The target is a CheW-like domain-containing protein from Gemmatimonadota.

Target sequence: MGESGGARVVVCRVGGNRFALPVVAVREVVTSGIKARIPGAPAAVTGVVNLRGTLLTVISGAVLVGGAEPGLGGWLVVLAAFEGRVGIEVEEVEDIQIAEASEGVALLDVESLIRPLLAVGAAKG

Starting antibody Fv, with heavy (HC) and light (LC) chains each numbered sequentially: VH: QVQLQQSGAELARPGASVKLSCKASGYTFTSYNINWVKQRTGQGLEWIGEILLADDYTYYNEKFKGKATLTADKSSSTAYMQLSSLTSEDSAVYFCTREAVINGRYQNRFAYWGQGTLVTVSA VL: QAVVTQESALTTSPGETVTLTCRSSTGLESKLDKFNWVQEKPDHLFTGLIGGNTNRLPGVPARFSGSLIGDKAALTITGAQTEDEAIYFCALGGFLSAVFGGGTKLTVL

All structures and binding outcomes here are computed predictions, with no measurements behind them.

## Round 1: HC 99

How does predicted affinity change with HC glutamate 99 to phenylalanine?

It falls. HC Glu99 forms a salt bridge with target Arg8, whereas phenylalanine only grazes target Arg8 and Glu3. Losing the charge pair probably explains the drop, and the starting design remains the running best.

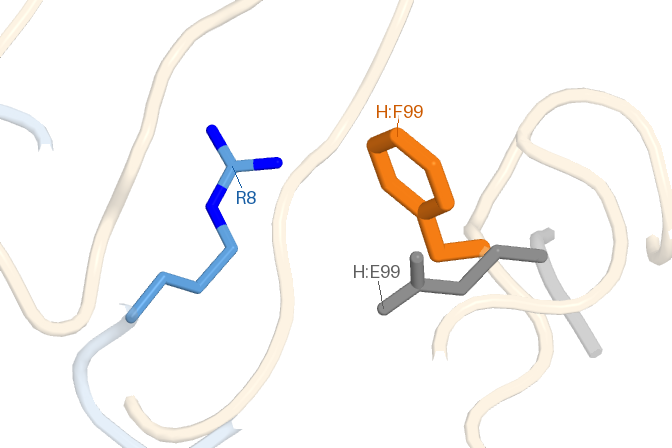
HC glutamate 99 (old side chain, gray) to phenylalanine (new, orange), with target Arg8 (blue). In every panel, a dashed line is a polar contact in that particular model; some don't hold up in repeat predictions, and the text doesn't count them.

## Round 2: HC 98

Is HC arginine 98 to phenylalanine expected to make the binder stickier?

No, predicted binding is about the same. A faint contact with target Glu3 disappears. Elsewhere, HC gains contacts with target Ile96 and Ile98 while LC loses some around target Trp75, Glu92 and Val93, perhaps an even trade. The substitution is dropped.

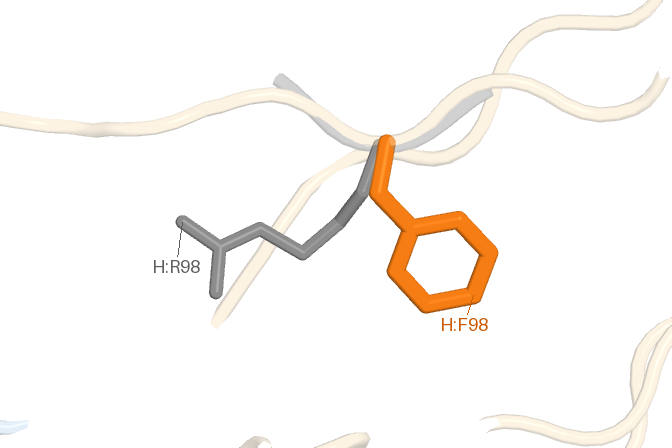
HC arginine 98 to phenylalanine, with the old binder overlaid on the new pose.

## Round 3: HC 33 and 104, LC 31

How does a variant combining HC asparagine 33 to leucine, HC glycine 104 to glutamate and LC lysine 31 to tyrosine compare with the running best?

It is predicted to bind more weakly and is discarded. HC Leu33 still only brushes target Arg8. HC Glu104 keeps a backbone hydrogen bond to target Ile98 and adds packing. LC Tyr31 leaves target Glu92 for Val29, Trp75 and Val93, while LC Leu32 loses target Val93 and Asp95. No single substitution can be blamed.

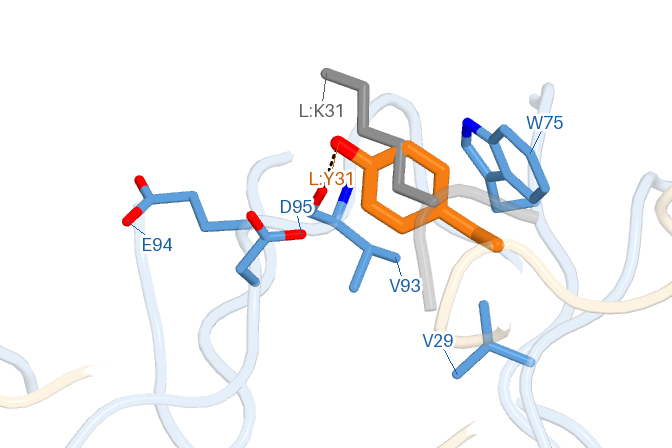
LC lysine 31 to tyrosine, overlaid on the new pose, with target Val29, Trp75 and Val93.

## Round 4: HC 26, LC 30 and 32

What happens to predicted affinity with HC glycine 26 to arginine, LC serine 30 to alanine and LC leucine 32 to alanine?

It falls sharply, so none is kept. HC 26 has no stable target contact either way, and LC 30 still rests on target Trp75. LC 32 exchanges target Val93 and Asp95 for Glu94. Losing leucine's hydrophobic bulk is a plausible cause, though it is not tested alone.

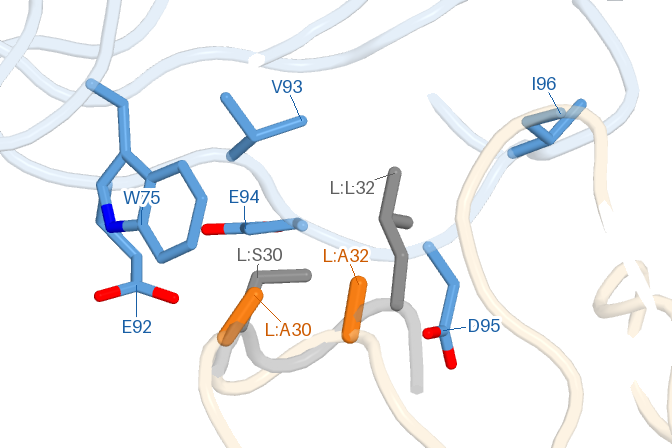
LC leucine 32 and serine 30 to alanine, with target Trp75 and Glu92 through Ile96.

## Round 5: HC 33 and 106

Are HC asparagine 33 to tyrosine and HC tyrosine 106 to histidine expected to make the binder stickier?

No, predicted binding hardly moves. Both original residues barely reach the target. HC Tyr33 now packs against target Arg8, and HC His106 makes a backbone hydrogen bond with target Ile96. These contacts bring no clear advantage, and neither substitution is kept.

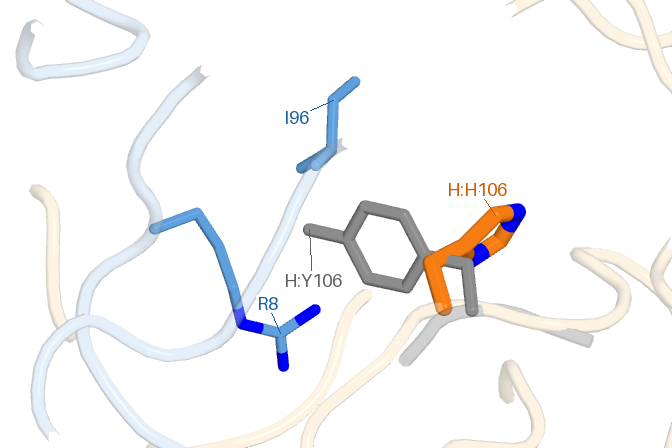
HC tyrosine 106 to histidine, with target Arg8 and Ile96.

## Round 6: HC 54

How does the HC alanine 54 to leucine variant bind compared with the running best?

It is predicted to bind about equally. Leucine keeps alanine's contact with target Gly6 and reaches Ala7, but these small loop residues probably offer little surface to bury. Alanine stays.

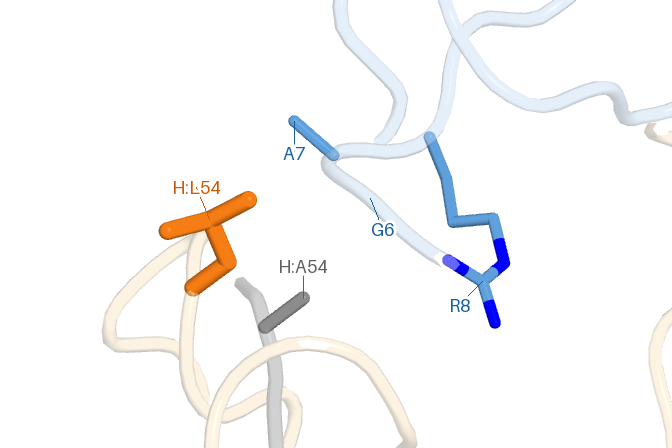
HC alanine 54 to leucine, with target Gly6, Ala7 and Arg8.

## Round 7: HC 59

How does predicted affinity respond to HC tyrosine 59 to isoleucine?

It holds steady. A glancing contact with target Val23 vanishes, suggesting that it contributes little, and HC Arg105 comes near the similarly charged target Arg18. Tyrosine stays.

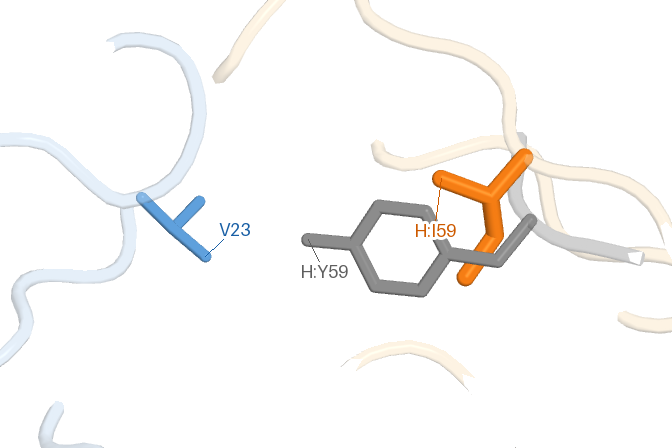
HC tyrosine 59 to isoleucine, with target Val23.

## Round 8: HC 27, LC 30

Are HC tyrosine 27 to phenylalanine and LC serine 30 to methionine predicted to add stickiness?

No, it is likely unchanged, and both are dropped. HC 27 stays off the interface. LC Met30 gives up target Trp75 and only skims Glu28, Val29 and Val30. LC Lys31 shifts from target Glu92 onto Val29, Trp75 and Val93, possibly compensating.

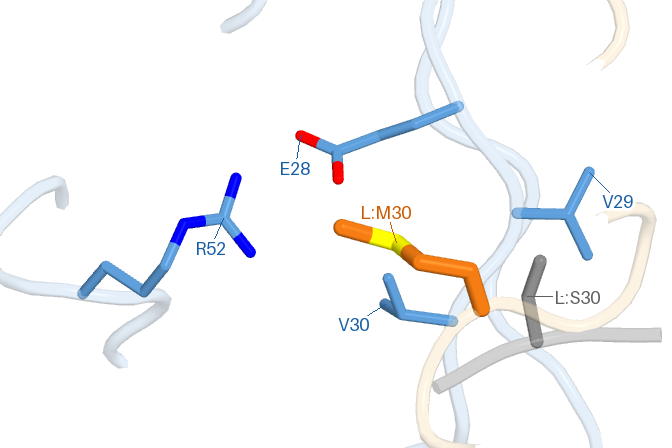
LC serine 30 to methionine, overlaid on the new pose, with target Glu28, Val29 and Val30.

## Round 9: HC 31 and 32, LC 95

How does a variant with HC serine 31 to lysine, HC tyrosine 32 to phenylalanine and LC phenylalanine 95 to leucine bind?

It is predicted to bind more tightly and becomes the running best. HC Lys31 keeps target Gly5 and adds a backbone hydrogen bond with Gly6, while HC Phe32 extends from target Glu3 to Ser4 and Gly5. The smaller LC Leu95 retains target Val23, Val26 and Ile96 but releases the charged Arg27 and Glu28. A closer fit to the target's N-terminal loop may help, though the credit cannot be divided.

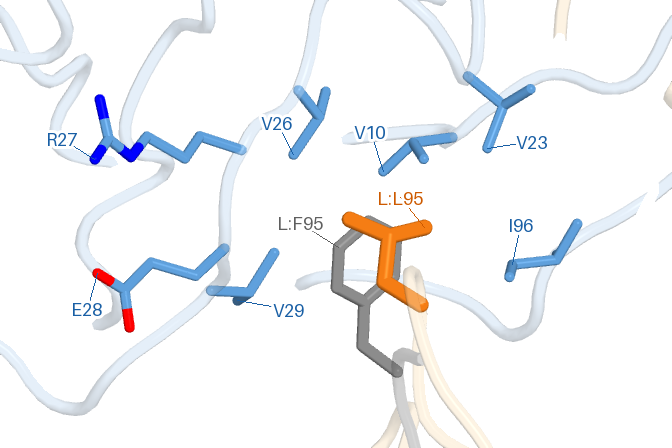
LC phenylalanine 95 to leucine, with target Val23, Val26, Arg27, Glu28 and Ile96.

## Round 10: HC 33, LC 95

What do HC asparagine 33 to glutamate and LC leucine 95 to isoleucine do to predicted affinity?

It stays level. HC Glu33 turns a marginal contact with target Arg8 into a salt bridge. LC Ile95 keeps target Val26 but trades Val23 and Ile96 for Glu28. The new charge pair may offset poorer hydrophobic packing, or neither may matter much. Both are dropped.

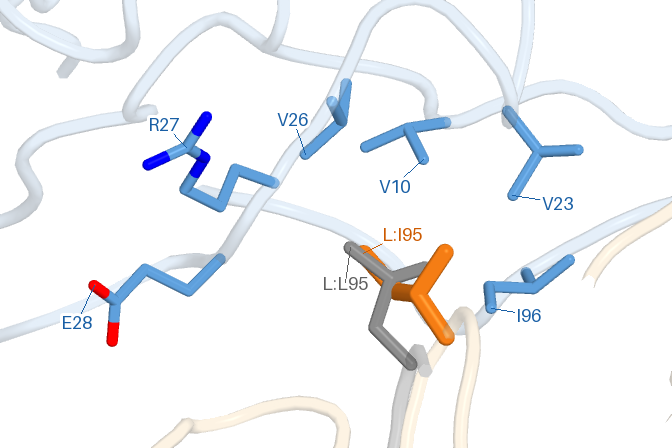
LC leucine 95 to isoleucine, with target Val23, Val26, Glu28 and Ile96.

## Round 11: LC 30

Is LC serine 30 to asparagine expected to make the binder stickier?

Yes, it is predicted to be stickier and joins the running best. Serine only grazes target Val29, whereas asparagine hydrogen-bonds to that residue's backbone and lies against target Glu28. Its longer, polar side chain appears well suited to this strand.

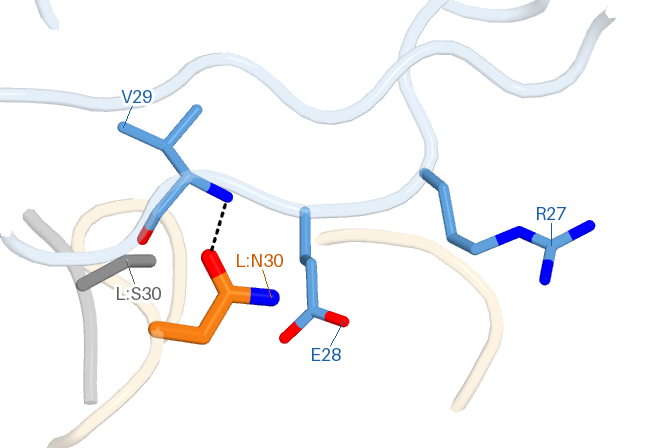
LC serine 30 to asparagine, overlaid on the new pose, with target Arg27, Glu28 and Val29.

## Round 12: HC 58

How does the HC threonine 58 to isoleucine variant compare with the running best?

Its modelled binding is much the same, so threonine stays. Neither residue holds a target contact. Hydrogen bonds appear from HC Val101 to target Glu3 and from LC Lys31 to target Val93, without evident benefit.

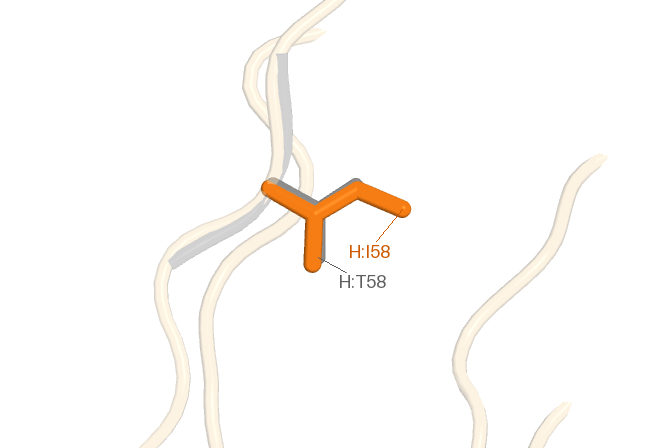
HC threonine 58 to isoleucine, with no target residue close enough to draw.

## Round 13: LC 30

How does predicted affinity change with LC asparagine 30 to threonine?

It falls. Threonine packs against target Val29 and Trp75 but loses asparagine's hydrogen bond and its contact with target Glu28. LC Lys31 also loses its backbone hydrogen bond with target Val29. The shorter, branched side chain seems to disturb pairing with this strand, and asparagine stays.

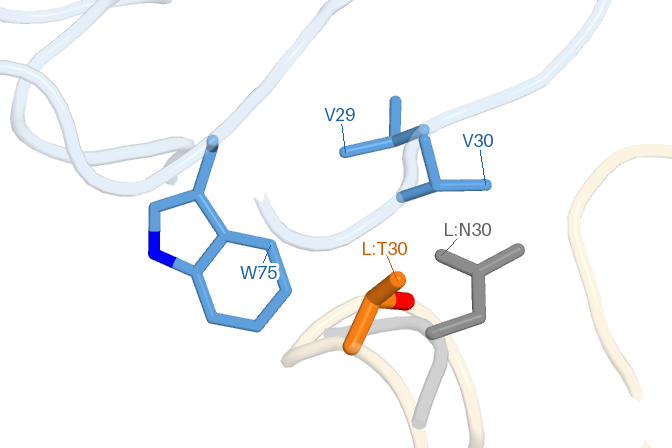
LC asparagine 30 to threonine, overlaid on the new pose, with target Val29, Val30 and Trp75.

## Round 14: HC 99, LC 96

Are HC glutamate 99 to aspartate and LC leucine 96 to phenylalanine expected to add stickiness?

No, predicted binding is about unchanged, and neither is kept. HC Asp99 preserves the salt bridge with target Arg8, which fits the idea that charge matters here. LC Phe96 keeps target Arg27 and adds Val26, with no net gain for the pair.

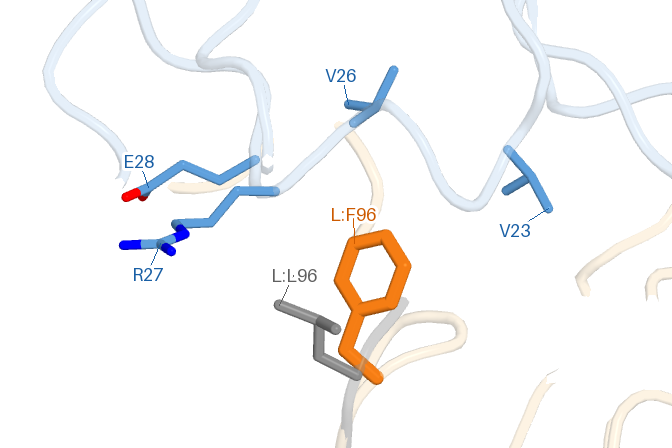
LC leucine 96 to phenylalanine, with target Val23, Val26, Arg27 and Glu28.

## Round 15: HC 104 and 107

How does a variant with HC glycine 104 to tyrosine and HC glutamine 107 to isoleucine bind?

It is predicted to bind more tightly and becomes the running best. HC Tyr104 keeps the backbone hydrogen bond with target Ile98 and packs against target Ser4, Ile98, Glu100 and Ala101. HC Ile107 reaches target Ile96, where glutamine has no lasting contact, although HC Tyr106 lets go of that residue. Burying more nonpolar surface probably helps, but neither substitution is tested alone.

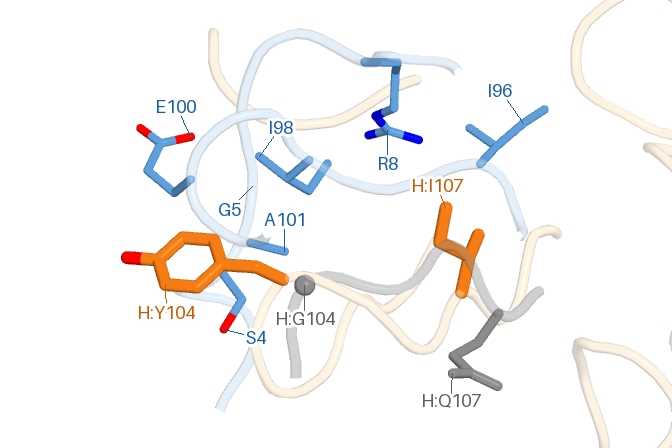
HC glycine 104 to tyrosine and glutamine 107 to isoleucine, with target Ser4, Ile96, Ile98, Glu100 and Ala101.

## Round 16: HC 57

What happens to predicted affinity with HC tyrosine 57 to leucine?

It holds steady. Both side chains rest on target Val24, suggesting that this hydrophobic contact needs no aromatic ring. Tyrosine stays.

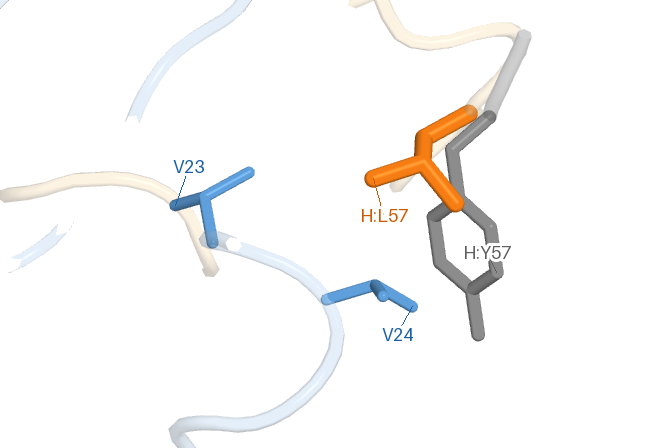
HC tyrosine 57 to leucine, with target Val23 and Val24.

## What the predictions favor

The overall best design carries the substitutions from rounds 9, 11 and 15 and is predicted to bind far better than the start, with a confidently modelled interface.

Final sequence: VH: QVQLQQSGAELARPGASVKLSCKASGYTFTKFNINWVKQRTGQGLEWIGEILLADDYTYYNEKFKGKATLTADKSSSTAYMQLSSLTSEDSAVYFCTREAVINYRYINRFAYWGQGTLVTVSA VL: QAVVTQESALTTSPGETVTLTCRSSTGLENKLDKFNWVQEKPDHLFTGLIGGNTNRLPGVPARFSGSLIGDKAALTITGAQTEDEAIYFCALGGLLSAVFGGGTKLTVL

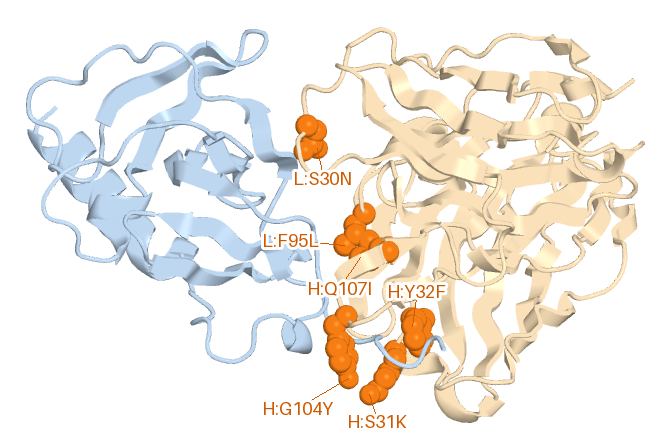
The final complex, with the target pale blue, the binder pale orange and substituted side chains as orange spheres.

The predictions favor an acidic side chain at HC 99, facing target Arg8, and asparagine at LC 30, against target Glu28 and the Val29 backbone. Single substitutions support both.

Evidence from combined substitutions favors HC Lys31 and Phe32 along the target's N-terminal loop, large or hydrophobic side chains such as HC Tyr104 and Ile107 over target Ile98 and Ile96, and LC Leu95 against target Val23 and Ile96. The final model also has salt bridges from HC Arg105, LC Lys34 and LC Glu29 to target Glu94, Asp95 and Arg52, respectively, though no round tests them directly.

The substitutions tried at HC 54, 57, 58, 59 and 98 make little predicted difference. The predictions argue against replacing the HC 99 acid with a hydrophobic ring, placing threonine at LC 30 and, less certainly, shortening LC Leu32.